# Mutating a nanobody against a FeoA-like protein

The starting design is a 118-residue nanobody that uses all three CDR loops and part of its framework to sit against a ferrous iron transporter FeoA-like domain-containing protein from Methanosarcinaceae.

Target: MIAENSHLSLNPSLKTTTLSSMEPKKAGKISHLETKNTGILQKLIAMGILPGMPVTLLRRSPSYLFEVDQTRYAVDREIANHIYVSY

Starting nanobody: EVQLVESGGGLVQPGGSLTLSCAASGSISRILLMAWYRQAPGKKRELVAGIASNGKIRYADSVKGRFTISRDNAKNSVYLQMNSLRAEDTAVYYCAVILQDDLGPAHWGQGTLVTVSS

In silico complex, binder last:
């Protein structure tokens, strides 16, 4: 329901995971955002973390450092759990 | 509910230009994102450009420097100016919106075909 984005008519063999579970230094693509929390959704979109953008997780500790379109973000696990990625 | 009306697609020669438009109507008091996606035959639907309510803009690498997204908040409309078009830009282009208060899936338009033929 919340994860139902029409670009999700993707290759069925693709698996999604959360950013928090992504392998560091692996490149992926943002598939969708968790939308149960309007505040988090609004923040992620305002930051430019959009469905369809390439993403690379750089490290998990002390925070989740990731890169979207040459911008690096550091977030805690709670936020990282709302960003779904495919690769 | 929300209706999206797309226009501006067509046939154009390589190096040419087109402007796509999308107007949102209905229950649309708070739009978080207006974006363009495209899908070429045999390929996955991909992001082309998006513009957030705070003005943050993202482009796919393949279109940077050639395409410009803009938004007219008074008309609840988004535009995609496409310049220096290439055969690889041939696709059905879809308007998409994400609403703040509707946490469900993005709303999609019907798509408009852009064909770039040599």
């Amino acid at each position: 329901m919340i994860a139902e984005n029409s670009h999700l008519s993707l290759n069925p063999s693709l698996k999604t995971t959360t950013l928090s579970s992504m392998e560091p230094k692996k490149a992926g693509k943002i598939s969708h955002l968790e939308t149960k929390n309007t505040g988090i959704l609004q923040k992620l979109i305002a930051m430019g973390i959009l469905p369809g953008m390439p993403v690379t997780l750089l490290r998990r500790s002390p925070s989740y450092l990731f890169e979207v379109d040459q911008t690096r973000y550091a977030v805690d696990r709670e936020i990282a759990n709302h960003i779904y990625v495919s690769y | 509910e929300v209706q999206l009306v797309e226009s501006g697609g067509g046939l154009v020669q390589p190096g040419g230009s087109l402007t796509l438009s999308c107007a949102a109507s209905g229950s649309i008091s708070r739009i978080l994102l207006m974006a363009w996606y495209r899908q070429a035959p045999g390929k996955k639907r991909e992001l082309v450009a998006g513009i957030a309510s705070n003005g943050k803009i993202r482009y796919a690498d393949s279109v940077k420097g050639r395409f410009t997204i803009s938004r007219d908040n008074a008309k609840n409309s988004v535009y995609l100016q496409m310049n220096s078009l290439r055969a690889e830009d041939t696709a059905v282009y879809y308007c998409a919106v994400i609403l703040q208060d509707d946490l469900g899936p993005a709303h999609w338009g019907q798509g408009t075909l852009v064909t770039v033929s040599s």

Numbering is sequential along each chain, with no antibody scheme. The binder's Leu32, Leu33, Ala52 and Ile98 gather around Ile45 on a target helix. Its CDR2 follows the target from Ala46 to Gly48, and its Arg58 and Lys64 form salt bridges with the target's Asp69.

All structures and binding changes here come from a model's predictions of each interface, not from measurement. Each round mutates the best design so far, the incumbent.

## Round 1: L32K, N54R, K56L

What happens when charges are rearranged across CDR1 and CDR2?

Result: The variant is predicted to bind far worse. The model cannot place it reliably. Leu32 lay against the target's Leu41 and Ile45, where lysine's charge plausibly fits badly, but the CDR2 mutations beside target Ala46 may also contribute.

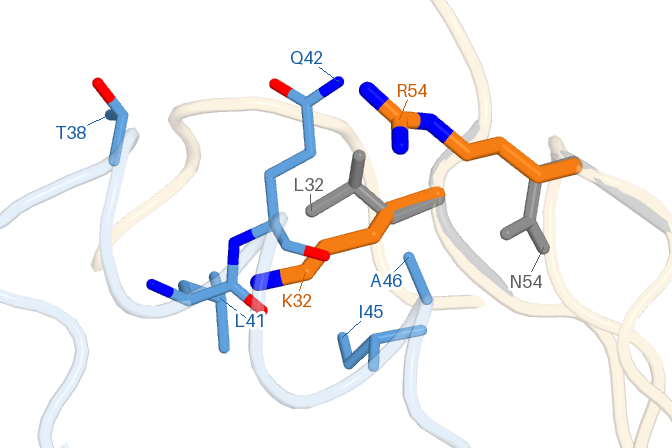
L32K and N54R overlaid on the earlier pose near target Ile45 and Ala46, with old side chains gray, new ones orange and target residues blue. Each close-up shows one of several predicted models, with close polar atoms joined by dashes; the text counts only contacts that most of the models share.

## Round 2: R58D, P105Q

How does a CDR2 charge reversal fare alongside glutamine in CDR3?

Result: Predicted binding is far worse, with no dependable pose. Arg58 paired with the target's Asp69, which aspartate would likely repel. Pro105 only grazed the target, though its replacement cannot be ruled out as a cause.

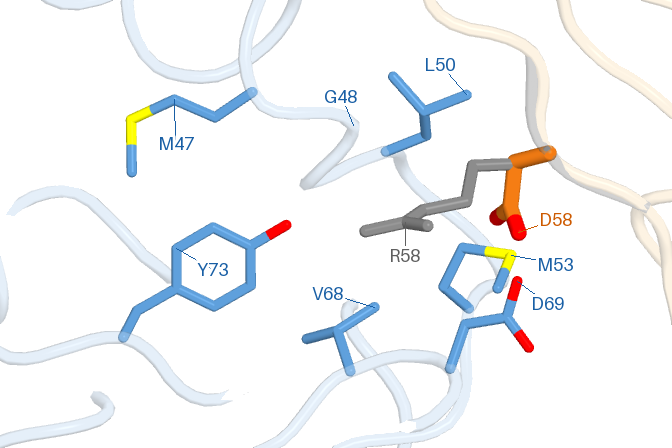
R58D overlaid on the earlier pose near target Asp69 and Tyr73.

## Round 3: S53F, K56R, Q100L

What if two polar loop residues turn hydrophobic and a lysine becomes arginine?

Result: This design is predicted to bind better and becomes the incumbent. Where Ser53 had no lasting contact, Phe53 covers the target's Gln42, Ile45 and Ala46. Arg56 adds hydrogen bonds to the target backbone at Ala46 and Met47, while Leu100 trades a hydrogen bond with Gln42 for packing. Both extra burial and backbone bonding could help, but neither is isolated.

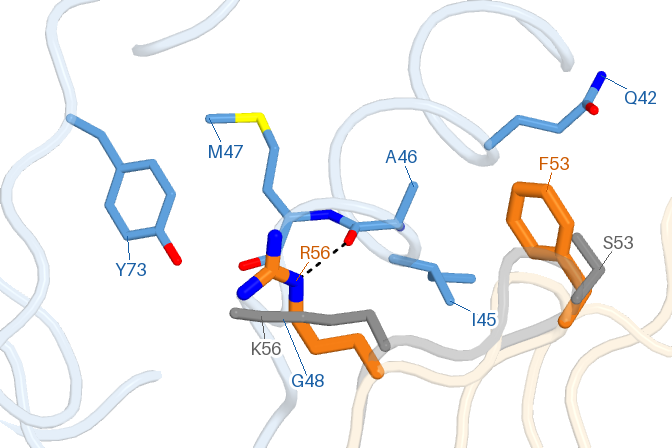
K56R and S53F beside target Gln42, Ile45, Ala46 and Met47.

## Round 4: R58M

Can methionine stand in for arginine in CDR2?

Result: The model predicts far worse binding. Met58 still rests on the target's Gly48 and Leu50, but loses the salt bridge to Asp69 and the hydrogen bonds to Tyr73 and the Met47 and Gly48 backbone. This lone mutation suggests that a long side chain is insufficient without arginine's charged, hydrogen-donating tip.

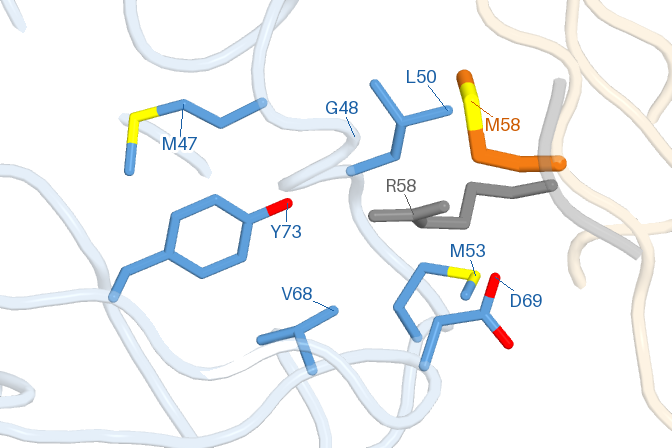
R58M among target Gly48, Leu50, Asp69 and Tyr73.

## Round 5: L103G

What does removing a CDR3 side chain do?

Result: Predicted binding is about the same, so the incumbent stays. Leu103 leaned on the target's Lys36, whereas glycine only brushes Thr35. That packing appears dispensable.

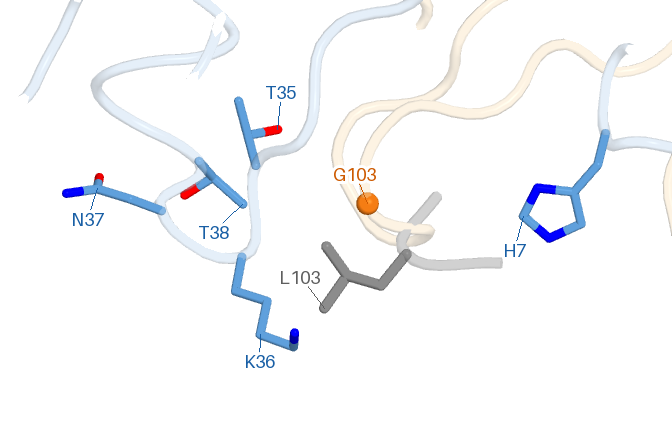
L103G near target Thr35 and Lys36.

## Round 6: A106L

How does a larger hydrophobic residue fare late in CDR3?

Result: It is predicted to bind better and is carried forward. Ala106 touched the target's Leu8; Leu106 instead meets Pro51, as the binder's Ile98 now does too. Covering proline's nonpolar ring may outweigh the lost contacts with Leu8.

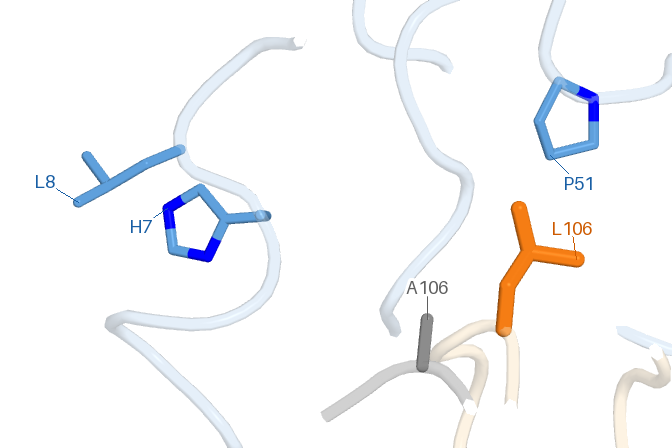
A106L beside target His7, Leu8 and Pro51.

## Round 7: L33I

Does it matter where a CDR1 side chain branches?

Result: With isoleucine, the nanobody is predicted to bind worse. Both isomers contact the target's Leu50, but the binder's Arg58 stops doing so. Branching nearer the backbone may disturb this shared packing.

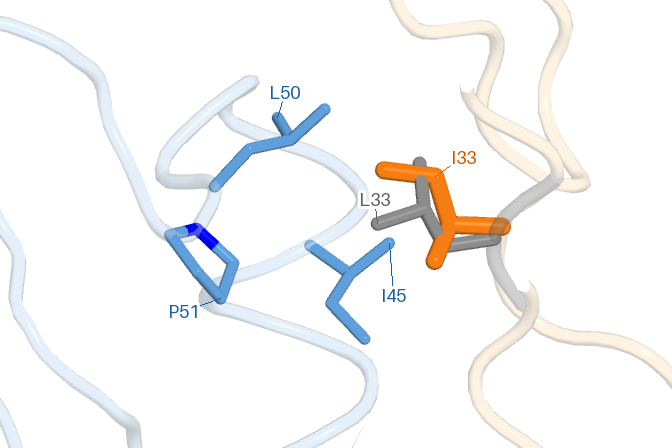
L33I near target Ile45, Leu50 and Pro51.

## Round 8: L33W, G50E, P105V

What comes of mutating every CDR at once?

Result: Binding is predicted to be far worse, and the pose is uncertain. The binder's Leu33 and, marginally, Gly50 both touched the target's Leu50. Tryptophan could crowd that spot and glutamate could bury a charge, while losing Pro105, which met target Ser6, might reshape CDR3.

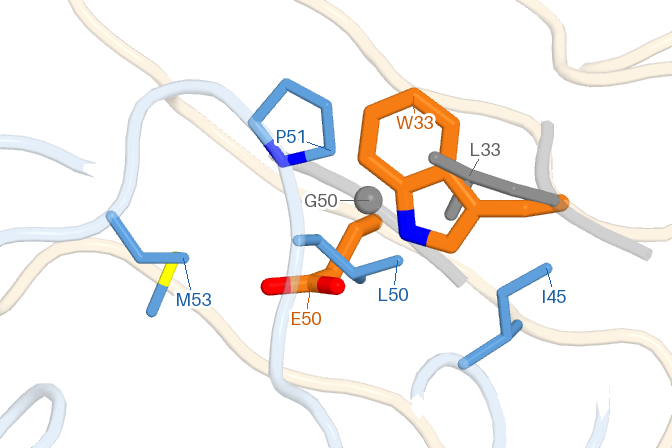
L33W and G50E near target Leu50 and Met53.

## Round 9: L100N, L103G

What if two CDR3 leucines become asparagine and glycine?

Result: The pair is predicted to bind better, giving a new incumbent. Asn100 hydrogen-bonds to the target's Gln42, where leucine only packed. Gly103 keeps the incumbent's backbone bond with target Thr35, and Arg56 regains one with Met47. An amide suits Gln42, and L103G alone was neutral earlier, but that was before A106L, so crediting Asn100 is tentative.

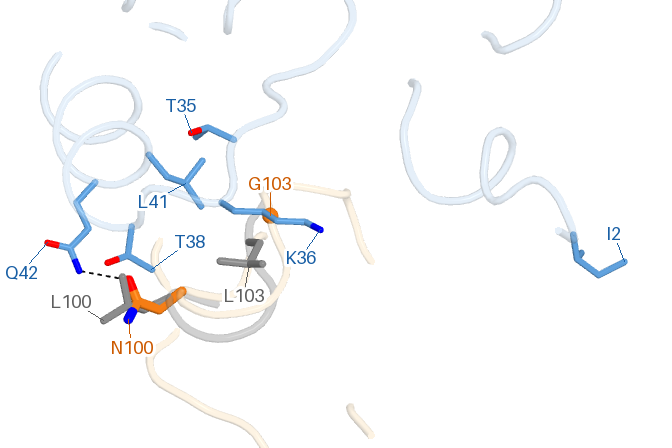
L103G and L100N beside target Thr35, Thr38 and Gln42.

## Round 10: I98R, N100L, L106R

How does CDR3 respond to two arginines and a leucine?

Result: Predicted binding is far worse, and the pose shifts. Arg98 meets the target's Leu41 in place of Ile45 and Pro51. Arg106 stays on Pro51, but CDR3's hydrogen bonds to target His7, Thr35 and Gln42 disappear. Charge probably suits this nonpolar patch poorly.

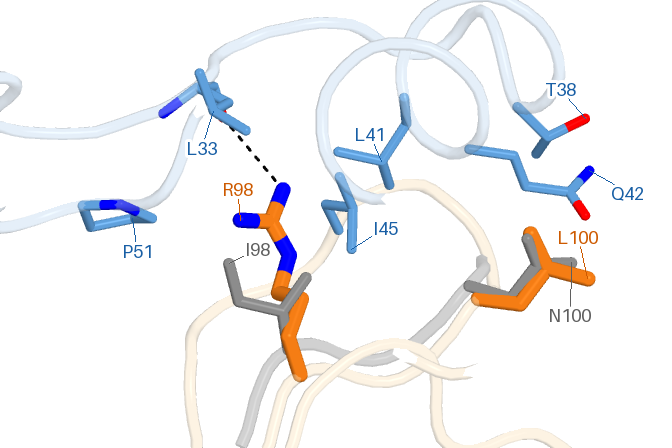
I98R and N100L near target Leu41, Gln42, Ile45 and Pro51.

## Round 11: F53S, N100Q, G103P

What follows when two starting residues return and CDR3 gains a proline?

Result: This combination is predicted to bind worse. Ser53 gives up phenylalanine's helix packing, and Gln100 only skims the target's Gln42. Pro103 touches target Thr35 and Leu41 but loses the backbone bond, perhaps because proline lacks an amide hydrogen.

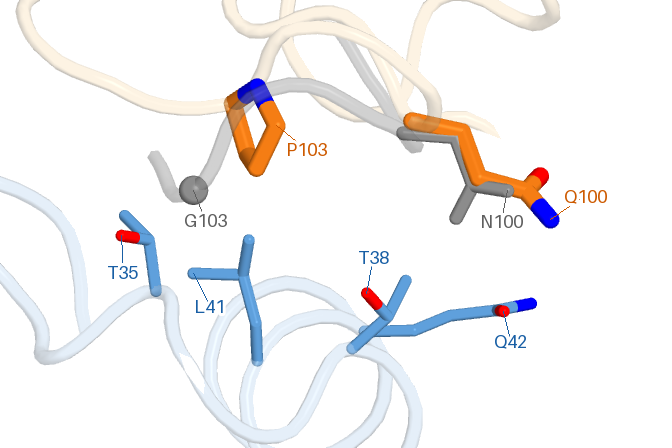
G103P and N100Q near target Thr35 and Gln42, with the old binder overlaid on the new pose.

## Round 12: R56L, R58Y, G103N

Can leucine and tyrosine replace the CDR2 arginines while asparagine enters CDR3?

Result: The variant is predicted to bind far worse and has no reliable placement. Neither CDR2 replacement can reproduce arginine's charge or its bonding along the target's Ala46 to Gly48 backbone, a likely cause. Asn103's share is unknown.

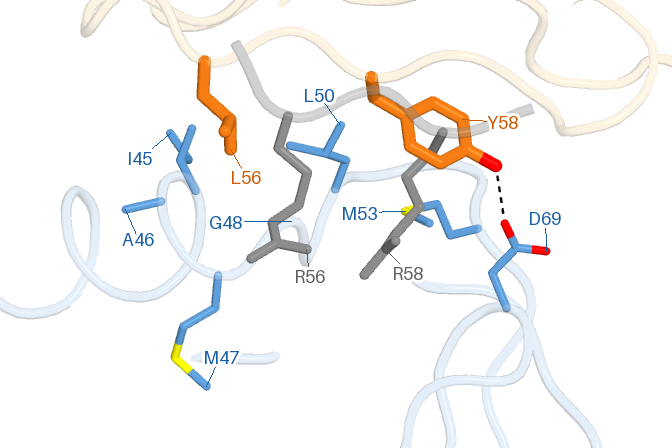
R58Y and R56L near target Met47, Gly48 and Asp69.

## Round 13: L106F

What does an aromatic ring do at this CDR3 position?

Result: Phenylalanine makes predicted binding worse. It still reaches the target's Pro51, but the backbone bond to His7 goes, as does binder Ile98's contact with Pro51. With alanine also faring worse than leucine, an intermediate size seems to fit best.

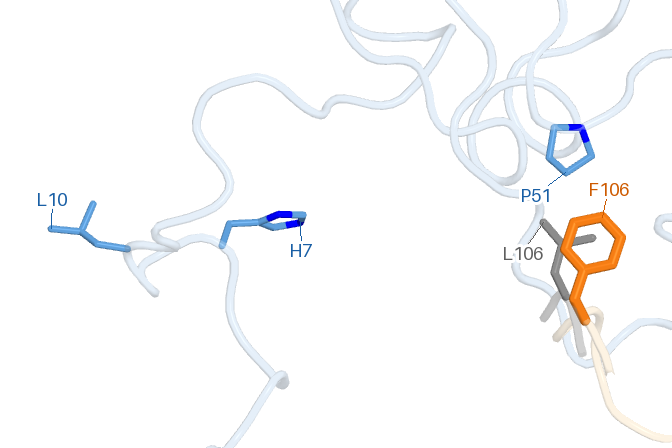
L106F beside target His7, Leu10 and Pro51.

## Round 14: L33H, R58N, N100D

How do histidine, asparagine and aspartate fare across the three loops?

Result: The design is predicted to bind worse. Asn58 touches the target's Leu50 and Met53 but makes none of arginine's polar contacts. His33 adds packing on target Ile45, and Asp100 exchanges the Gln42 bond for one from its backbone to Thr38. Losing Arg58 is a plausible cause, though not isolated here.

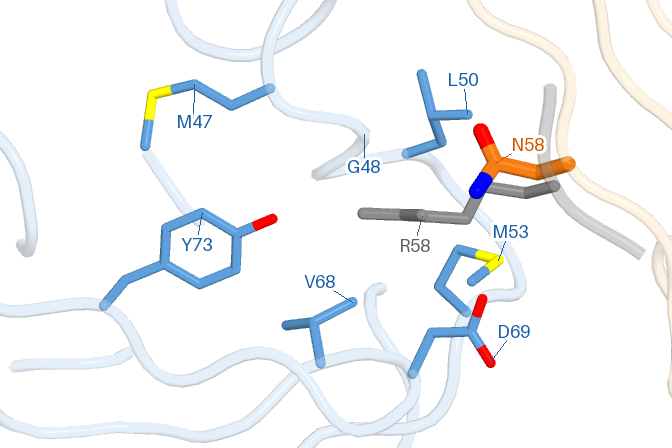
R58N among target Leu50, Met53 and Asp69.

## Round 15: S29D, R30N, P105K

What if CDR1 becomes more negative and CDR3 more positive?

Result: Predicted binding is essentially unchanged, and the mutations are not kept. The old residues at most grazed the target's Gln42 and His7, and the new ones make no lasting contact, which may explain the tolerance.

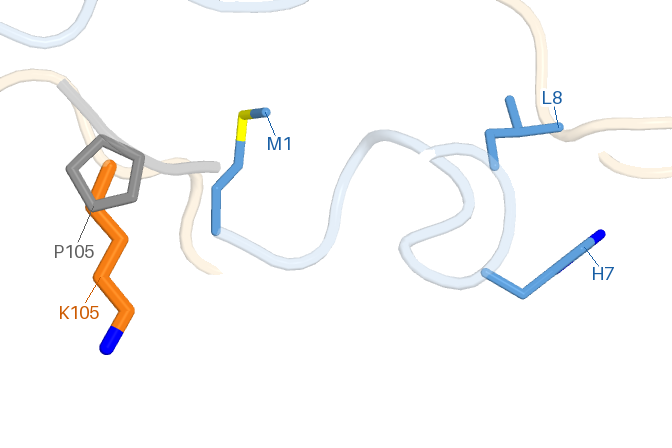
P105K near target Met1, His7 and Leu8.

## Round 16: R58K, L106N

Can lysine serve in CDR2, together with asparagine in CDR3?

Result: Far worse binding is predicted. Lys58 preserves the salt bridge to the target's Asp69 but not the hydrogen bonds to Met47, Gly48 and Tyr73. Asn106 leaves target Pro51 to bond with the Leu8 and Ser9 backbone. Charge alone may be insufficient at position 58, although either mutation could drive the drop.

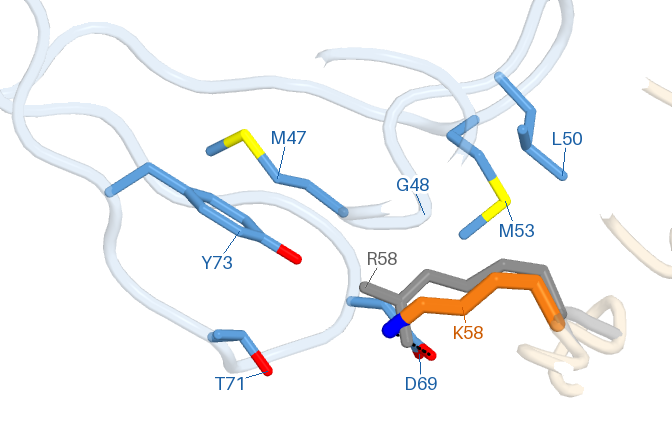
R58K among target Met47, Gly48, Asp69 and Tyr73.

## Round 17: A52T

What does a slightly larger CDR2 residue change?

Result: The variant is predicted to bind about as well, leaving the incumbent in place. Threonine rests on the target's Ile45 as alanine did, while the binder's Ile98 loses that contact at no apparent net cost.

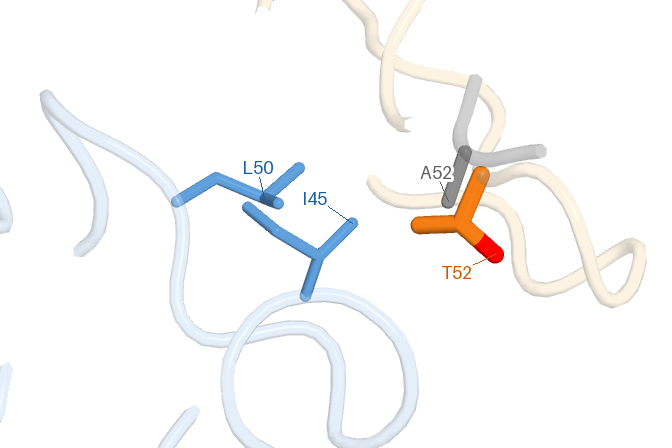
A52T beside target Ile45 and Leu50.

## Round 18: N54P, R56S, R58H

What happens when CDR2 takes proline, serine and histidine?

Result: It is predicted to bind worse. Pro54 loses the hydrogen bond to the target's Ala46 backbone, while Ser56 keeps its bond there but not to Met47. His58 only packs, against target Gly48 and Leu50. The binder's Phe53 also loses its helix contacts, suggesting a wider disturbance of the loop.

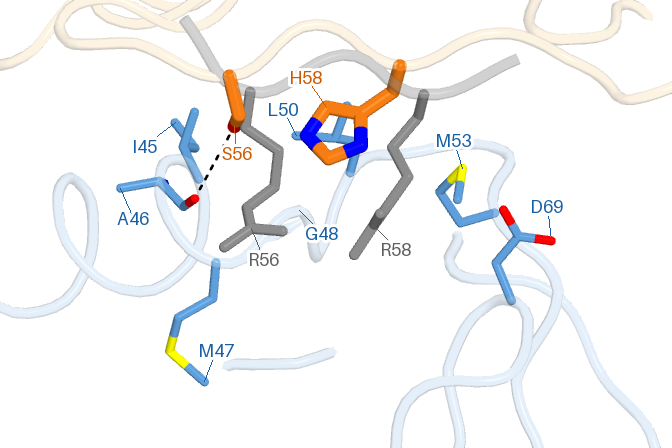
R58H and R56S near target Ala46, Gly48, Leu50 and Asp69.

## The final design

The best design is the incumbent from round 9, carrying S53F, K56R, Q100N, L103G and A106L relative to the start. It is predicted to bind far better than the starting nanobody, with a confidently modelled interface.

Final nanobody: EVQLVESGGGLVQPGGSLTLSCAASGSISRILLMAWYRQAPGKKRELVAGIAFNGRIRYADSVKGRFTISRDNAKNSVYLQMNSLRAEDTAVYYCAVILNDDGGPLHWGQGTLVTVSS

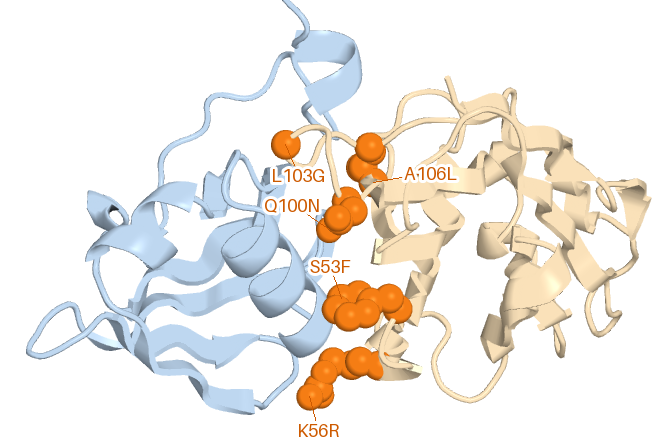
The final complex, with the target pale blue, the binder pale orange and side chains that differ from the start as orange spheres.

## What this target wants

The predictions most clearly favor arginine at binder position 58, where it engages the target's Asp69, Tyr73 and backbone together. Every variant replacing it fares worse. They also favor Phe53 on the target helix and Arg56 bonding to its end, although these arrived as part of one group.

Around the target's Ile45, Leu50 and Pro51, the predictions prefer medium-sized aliphatic side chains: leucine at binder positions 33 and 106, and probably Leu32 and Ile98. In CDR3, they favor Asn100 facing target Gln42, paired with Gly103, whose backbone bonds to Thr35.

By the same predictions, avoid isoleucine at 33, phenylalanine at 106 and, less certainly, new charges against the nonpolar patch. Positions 29, 30, 52 and 105 appear to allow some variation.